A surface that mixes oily and charged side chains poses a chemical problem: a binder has to cover the oily parts without stranding the charges away from water. This site on TsaE, a tRNA threonylcarbamoyladenosine biosynthesis protein from Alphaproteobacteria, spreads such a mixture across a helix, strands and loops.

The target sequence: MHNLQKTFTTYSEEETALVAQDIAGFLKPRDVILLKGELGAGKSTFARALIQALCAEHTEVPSPTFTLVQTYETPNFVVWHFDLYRLNHQQEIYELGIEEAYASGVCLIEWPERLGTALPKAYLEIELSYGDHENERILCLTQR

The starting design, a helical minibinder of 65 residues: MGLAVIFILMIYVGNPVVFQRARRLYSEEGYSPREVLQQLAKEASGELREKIEEALRIYEEWAAQ

Predicted structure:
């Protein structure tokens, strides 16, 4: 295993958003972030905070629940936000432009379990889960 | 492919000023993760420098795999 891993605990949505903002400051073209976690754990909140940090605070970041992908322009790269929850067939991923996204953009992928053979060789995996208290979230970051 | 490595190592160091300096060196000035850690260690002293040097050792061990 060639993994570097770090676990965070956050105590509010605002703290979780700050982690996303900090990560945004280190992004470069061809970076891939995989977001894992159960429904309601905060994946979409994290994704929105990350994209807003890269674009503008007022950027609308709707969940691409039905379109499966949405792109956002930044000065340095295009952000490709995928939500694969409703993916019907794995081949659809290639029709969404994943290869172009990997080659030149920054990818933020929710429900990456659906990637199958499209999983890239290197990525930052972020798993969000509930902590022991009501507003606690546990964020486990793993560099693969 | 340095995203998580440098970010995780700066959390290990645990110093907000060092974190922002690392981000600037890495993202704005084009330093590699190794170059960031080396520069930060050169600038730091005492316990902070020791933490940064340990982060550099962790990086080198990871990179050699």
């Amino acid at each position: 295993m060639h993994n570097l891993q770090k676990t965070f605990t956050t105590y509010s949505e605002e703290e979780t958003a700050l982690v996303a903002q900090d990560i945004a400051g280190f992004l470069k073209p061809r970076d891939v972030i995989l977001l894992k976690g159960e429904l309601g754990a905060g994946k979409s909140t994290f994704a929105r905070a990350l994209i807003q940090a890269l674009c503008a605070e007022h950027t609308e970041v709707p969940s691409p629940t039905f379109t499966l992908v949405q792109t956002y322009e930044t000065p340095n790269f295009v952000v490709w936000h995928f939500d694969l929850y409703r993916l019907n067939h794995q081949q659809e991923i290639y029709e969404l432009g994943i290869e172009e996204a990997y080659a030149s953009g920054v990818c933020l992928i929710e429900w990456p379990e659906r990637l199958g053979t499209a999983l890239p060789k290197a990525y930052l995996e972020i798993e969000l889960s509930y902590g022991d208290h009501e507003n606690e979230r546990i964020l486990c970051l793993t560099q693969r | 492919m340095g995203l998580a490595v440098i970010f995780i190592l700066m959390i290990y160091v645990g110093n907000p000023v060092v974190f922002q300096r690392a981000r600037r060196l890495y993202s704005e000035e084009g330093y590699s993760p190794r170059e960031v850690l080396q520069q930060l260690a050169k600038e730091a002293s005492g316990e902070l420098r020791e933490k940064i040097e340990e982060a550099l050792r962790i990086y080198e061990e990871w990179a050699a795999q």

All the structures and outcomes here are computed predictions, and none has been measured. Each candidate is made from the best design so far, the baseline, and compared with it.

The first candidate changes phenylalanine 7 to arginine and isoleucine 58 to methionine. Phe7, in the binder's first helix, rests against the target's Phe8, Asp22, Ile23, Phe26 and Leu141, while Ile58, in its fourth helix, grazes target Leu4. The predicted call: far worse. No reliable bound arrangement emerges. A charge among mostly oily neighbours is a plausible cause, though the two replacements cannot be separated.

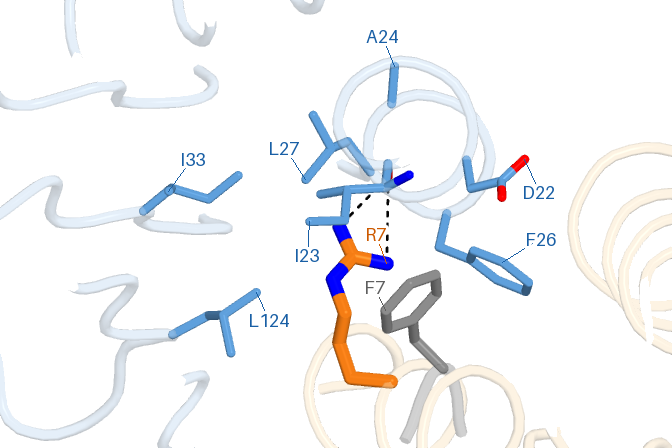
Phenylalanine 7 to arginine, with the old side chain gray, the new one orange and target residues, including Asp22, Ile23 and Phe26, blue. In every panel, a dashed line is a polar contact in that particular model; the text follows the consensus of the predictions, so the two can differ.

Next is tryptophan 62 to phenylalanine, in the fourth helix, where the tryptophan hydrogen-bonds to the backbone of target His2. With this replacement, the binder's modelled hold is essentially unchanged, and the baseline stays. Phe62 cannot make that bond but lies against the target's Leu4 and Gln143, which may compensate.

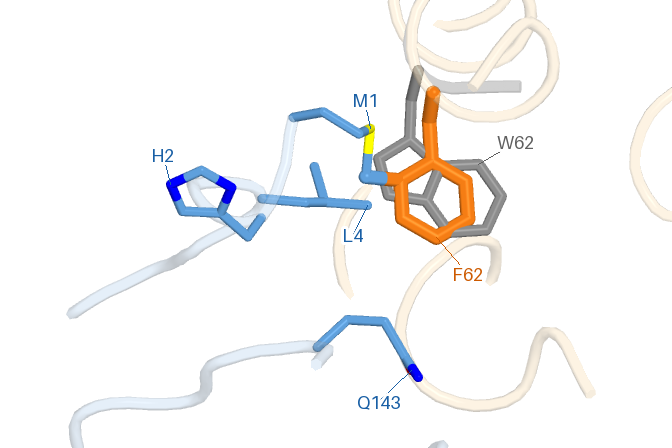
Tryptophan 62 to phenylalanine, beside target His2, Leu4 and Gln143.

In the second helix, alanine 22 to isoleucine comes with serine 27 to glutamate. The alanine just brushes target Phe26, and the serine hydrogen-bonds to the backbone of target Gly25. Introduced together, they are predicted to impair binding severely. The binder's placement becomes uncertain. Glutamate cannot donate a hydrogen bond as serine does, and isoleucine may crowd its surroundings.

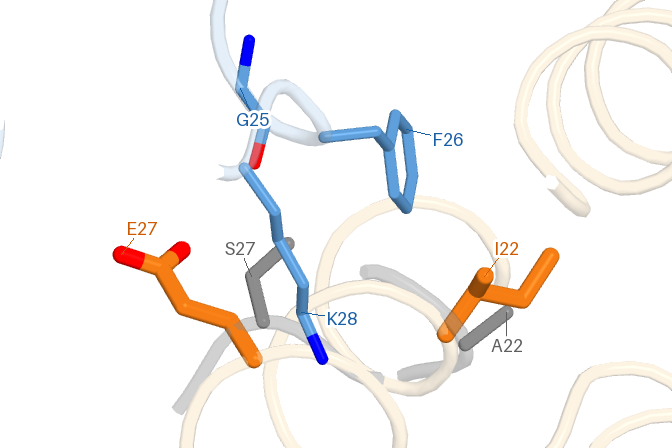
Serine 27 to glutamate and alanine 22 to isoleucine, near target Gly25, Phe26 and Lys28.

Another candidate pairs phenylalanine 7 to asparagine with glutamine 65 to leucine. The ring lies against the target's Ile23 and Phe26, among others, and the glutamine, at the binder's tail, touches target His2. This is likely a far poorer binder than the baseline. There are no dependable contacts to inspect, but a small polar amide seems a weak substitute for an oily ring.

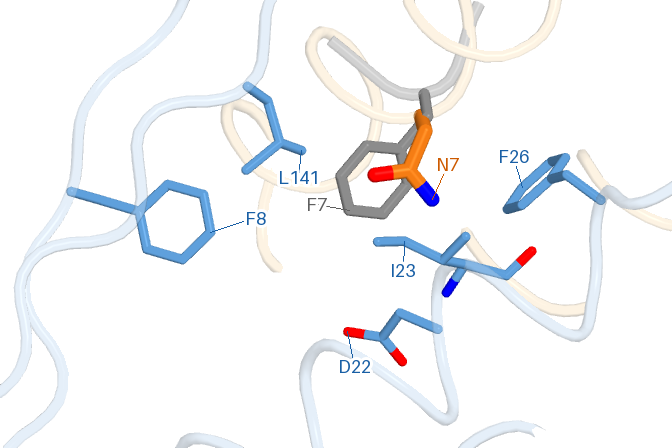
Phenylalanine 7 to asparagine, with target Phe8, Ile23, Phe26 and Leu141.

Phenylalanine 7 to proline takes the same ring from the same patch, this time alongside alanine 22 to leucine, at the fringe of target Phe26. The computed call: worse. How this candidate sits is unresolved. Proline lacks a backbone amide hydrogen and may disturb the first helix, although the bulkier leucine could also contribute.

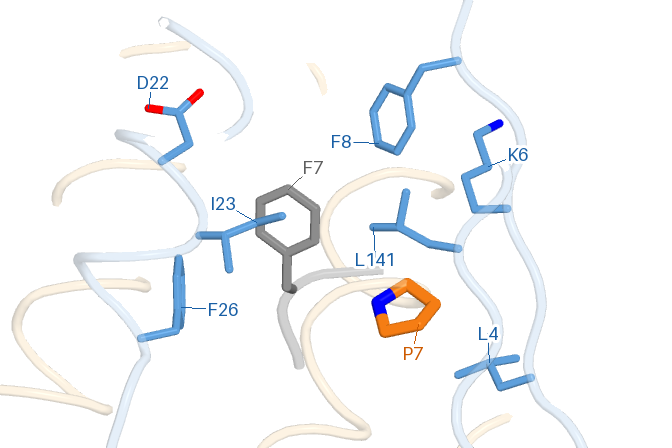
Phenylalanine 7 to proline, laid onto the earlier design's pose, near target Phe8, Ile23 and Phe26.

Now come methionine 1 to tryptophan and tyrosine 26 to leucine. The binder's Met1 touches target Ala122. Its Tyr26, in the second helix, leans on the target's Phe26 and Lys28 and makes a backbone hydrogen bond to that lysine. With both replacements, the predicted hold loosens sharply, leaving no convincing complex. Leucine may lack the ring's reach, or tryptophan may fit badly.

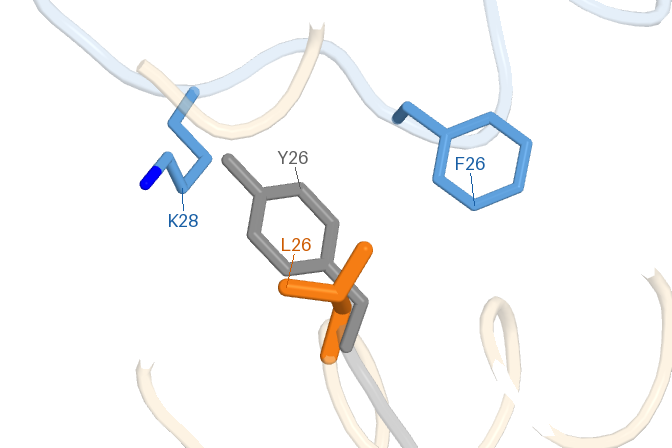
Tyrosine 26 to leucine, beside target Phe26 and Lys28.

Isoleucine 11 to valine trims a first-helix side chain that meets the target's Lys6 and Phe8, while tyrosine 26 to glutamine replaces the ring beside target Phe26 and Lys28. In this binder, the pair is expected to impair binding greatly. No trustworthy arrangement results, so lost nonpolar surface at either position is only a possible explanation.

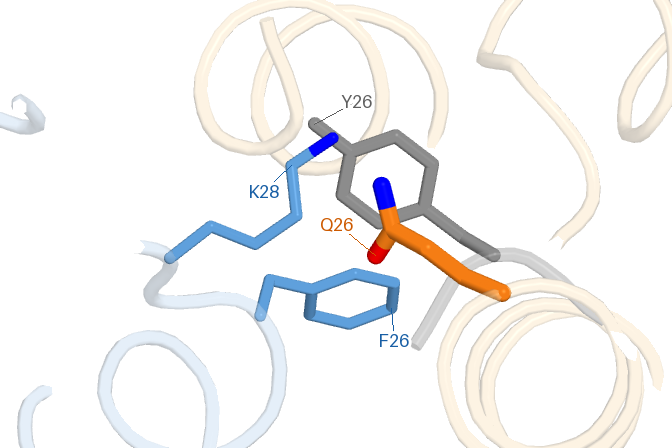
Tyrosine 26 to glutamine, with target Phe26 and Lys28.

The next candidate combines isoleucine 8 to methionine, at a first-helix contact with target Leu4 and Lys6, and tyrosine 26 to glutamate, beside target Phe26 and Lys28. It is predicted to be a poorer binder than the baseline. Glutamate could in principle pair with Lys28, but the complex is too uncertain to show that it does.

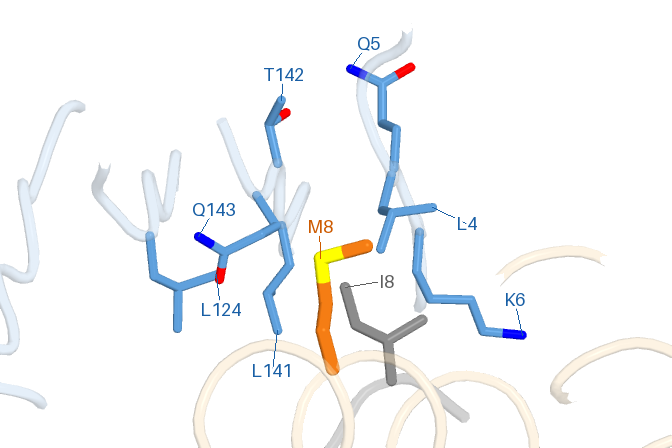
Isoleucine 8 to methionine, near target Leu4, Gln5 and Lys6.

Phenylalanine 19 to leucine, on its own, alters a second-helix residue lying against the target's Asp22 and Phe26. The predicted call: better, and this becomes the baseline. Leu19 keeps both partners, while the binder's Leu3 loses touch with target Ile33. The smaller side chain may fit more comfortably, but the contacts do not explain the gain.

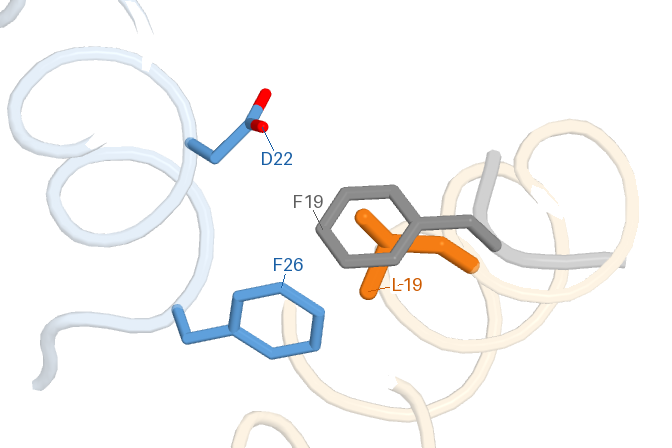
Phenylalanine 19 to leucine, beside target Asp22 and Phe26.

Isoleucine 6 to methionine swaps a branched first-helix side chain, which touches target Phe26, for a flexible one. With it, the modelled hold is about the same, so the replacement is not kept here. Met6 also reaches target Ile23, the binder's Met1 and Phe7 meet target Gln143, and Phe7 adds target Leu124. More contact need not mean a better design.

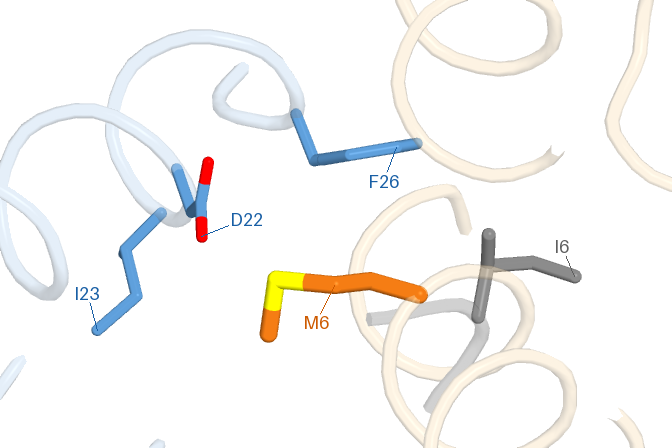
Isoleucine 6 to methionine, with target Asp22, Ile23 and Phe26.

Phenylalanine 7 to valine arrives with isoleucine 11 to glutamate. In the baseline, the ring touches the target's Asp22, Ile23, Phe26 and Leu141, and the isoleucine meets target Lys6. Introduced together, they are predicted to improve binding greatly, and both are carried forward. Val7 sits against the target strand at Leu4 and Gln5, and Glu11 forms a salt bridge with Lys6 while still lying against it. The binder's Ile6 gains target Ile23, and its Met10 gains target Lys6. The charge pair may anchor the helix while the smaller valine lets it settle differently, but neither can take sole credit.

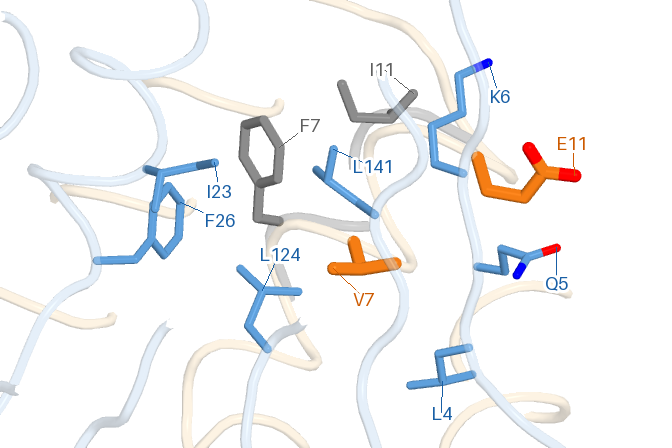
Phenylalanine 7 to valine and isoleucine 11 to glutamate, near target Leu4, Gln5 and Lys6.

Valine 7 to leucine and glutamate 11 to asparagine revisit those contacts with target Leu4, Gln5 and Lys6. The expectation is a poorer binder than the baseline. Leu7 touches the target's Leu4, Leu141 and Gln143, and the binder's Ala4 loses its packing and backbone hydrogen bond with Gln143. Asn11 still meets Lys6 and bonds to the backbone of Gln5, but the salt bridge is gone. Either the added bulk or the missing charge could matter.

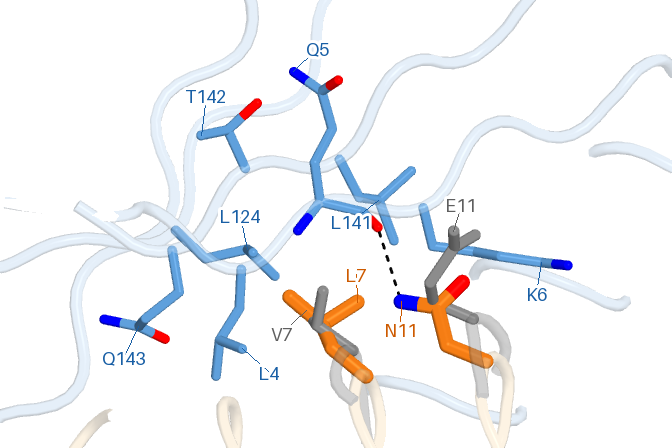
Valine 7 to leucine and glutamate 11 to asparagine, with target Leu4, Gln5, Lys6 and Gln143.

Tyrosine 26 to asparagine changes only the residue that leans on target Phe26 and Lys28. The computed call: far worse. Asn26 still touches the phenylalanine and keeps the backbone hydrogen bond, but no longer lies against the lysine. This suggests that the ring's broad contact matters and that the backbone bond alone is not enough.

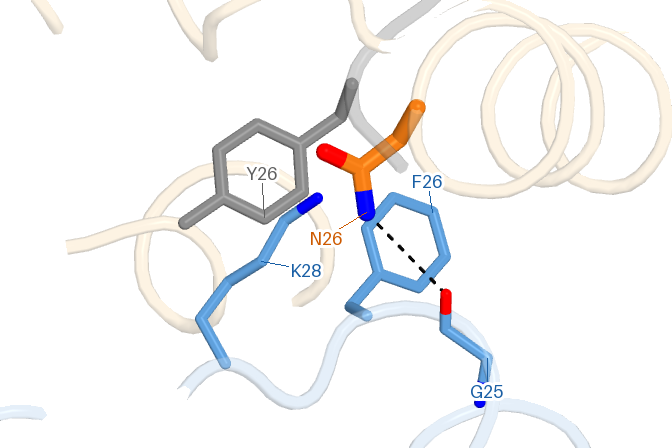
Tyrosine 26 to asparagine, beside target Gly25, Phe26 and Lys28.

Methionine 1 to serine is paired with a return of isoleucine 6 to methionine. The binder's Met1 now touches target Ala122 and Gln143, and its Ile6 touches target Asp22, Ile23 and Phe26. With these replacements, the predicted hold tightens, and both join the baseline. Ser1 only skims Gln143, and Met6 keeps Ile23 and Phe26. The binder's Met10 reaches target Leu141 and its Gln20 hydrogen-bonds to target Asp22. Meanwhile its Ala4 loses the bond to Gln143, its Val5 leaves Phe26 and its Leu19 leaves Asp22. Since Met6 made little difference earlier, the gain could come from the serine, from methionine's changed surroundings, or from both.

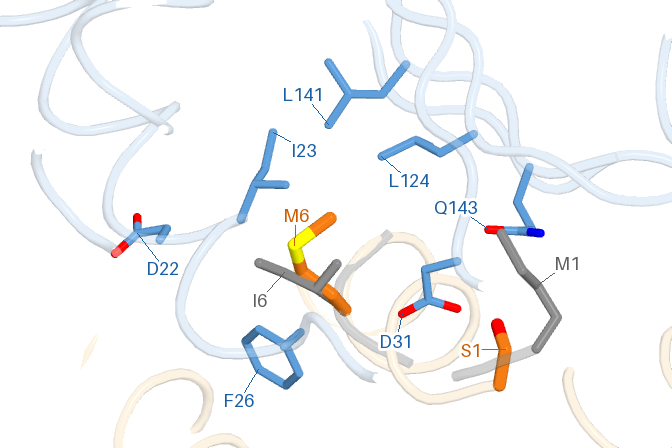
Isoleucine 6 to methionine and methionine 1 to serine, near target Ile23, Phe26 and Gln143.

Tyrosine 26 to methionine puts a flexible chain where the ring meets target Phe26 and Lys28. Introduced into this binder, it is expected to impair binding. Met26 retains the phenylalanine but loses both packing and hydrogen bonding with the lysine, and the binder's Ser27 loses its bond to target Gly25. Being oily is apparently not sufficient here.

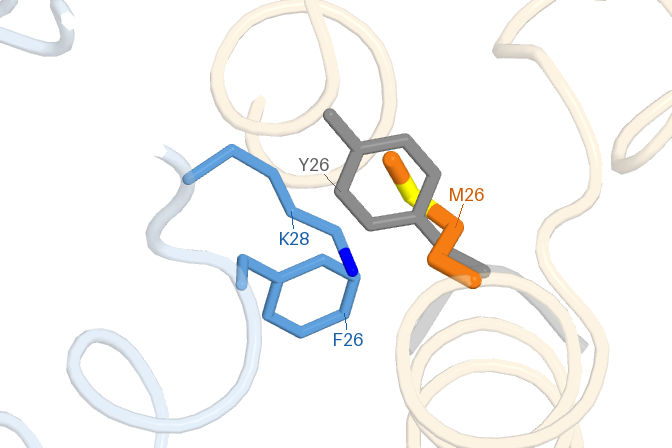
Tyrosine 26 to methionine, with target Phe26 and Lys28.

Leucine 3 to tyrosine comes with glutamine 20 to arginine. The leucine, in the first helix, nestles among the target's Phe26, Leu27, Asp31 and Leu124, and the glutamine, in the second, bonds to target Asp22. This is likely a much poorer binder than the baseline. Tyr3 gains the target's Tyr123 and Gln143 and a hydrogen bond to the backbone of its Val32, but leaves Phe26. Arg20 finds no lasting partner, and the binder's Met10 loses target Leu141. The larger ring may displace the helix, and the lost glutamine bond may also cost something.

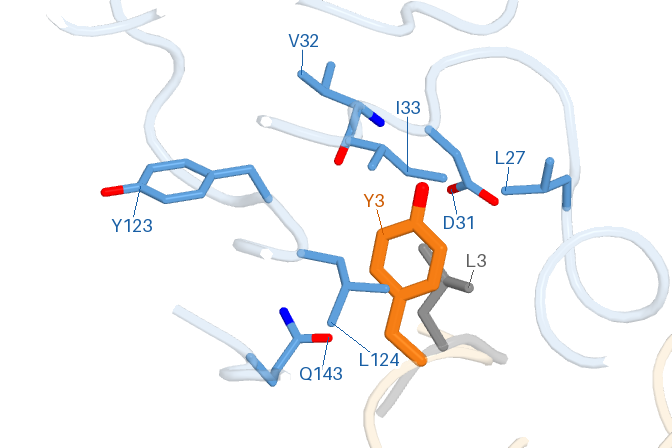
Leucine 3 to tyrosine, among target Leu27, Asp31, Val32, Tyr123 and Leu124.

Valine 7 to aspartate and arginine 23 to glutamate introduce two acids. The valine meets target Leu4 and Gln5, and the arginine, in the second helix, lies over target Gly25 and Phe26. The predicted call: far worse. No clear bound position emerges. Burying aspartate could be costly, as could bringing negative charge toward target Asp22.

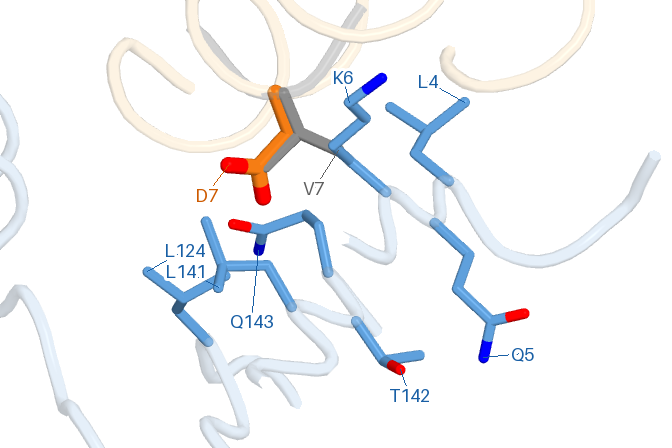
Valine 7 to aspartate, laid onto the earlier design's pose, near target Leu4, Gln5 and Lys6.

Valine 7 to threonine adds a hydroxyl beside target Leu4 and Gln5, and leucine 19 to isoleucine moves a branch point beside target Phe26. With the pair, the modelled hold loosens. Ile19 keeps its partner, but Thr7 retains only Gln5. The binder's Met10 loses target Phe8 and Leu141, and its Gln65 loses a bond to the backbone of target His2. Polarity at position 7 may unsettle the first helix, though isoleucine's shape could share the blame.

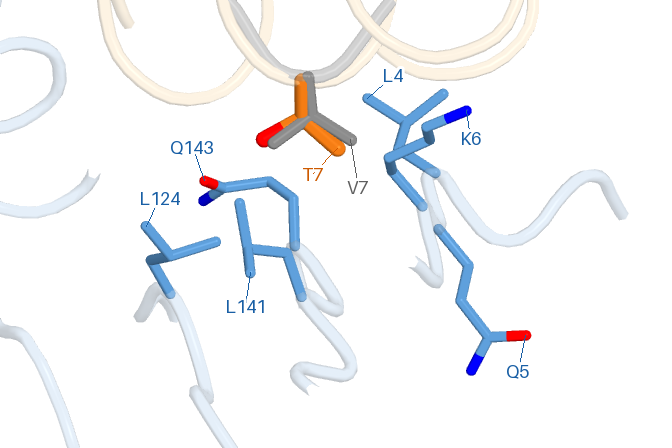
Valine 7 to threonine, with target Leu4, Gln5 and Leu141.

The best design overall carries methionine 1 to serine, isoleucine 6 to methionine, phenylalanine 7 to valine, isoleucine 11 to glutamate and phenylalanine 19 to leucine. It is predicted to bind far better than the start, with a confidently modelled interface.

Its sequence: SGLAVMVILMEYVGNPVVLQRARRLYSEEGYSPREVLQQLAKEASGELREKIEEALRIYEEWAAQ

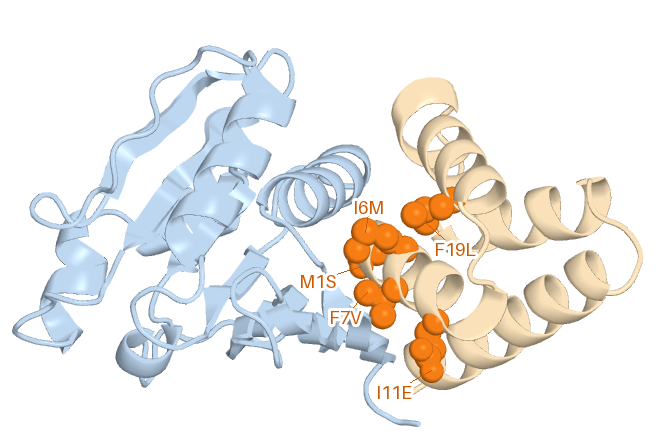
The whole final complex, with the target pale blue, the binder pale orange and side chains that differ from the start as orange spheres.

For this target, the predictions favor a binder that surrounds target Phe26, here with Leu3 and Met6 from the first helix and Leu19, Ala22, Arg23 and Tyr26 from the second. Single replacements give the clearest evidence. Binder position 26 prefers tyrosine, which spans the target's Phe26 and Lys28, to asparagine or methionine, and position 19 prefers leucine to phenylalanine. Position 62 accepts either tryptophan or phenylalanine.

Along the target's strands, the favored combination is a small nonpolar valine at binder position 7 and a glutamate at 11 that pairs with target Lys6, with the binder's Met10 covering target Phe8 and Leu141. Hydrogen bonds complete the interface, from the binder's Gln20 to target Asp22, its Ser27 to target Gly25, and its Trp62 and Gln65 to target His2.

Above all, the predictions argue against giving up the binder's Tyr26. More tentatively, since these replacements come in pairs, they disfavor a polar, charged or proline residue at binder position 7, extra bulk at 3 or 22, and acids at 23 or 27.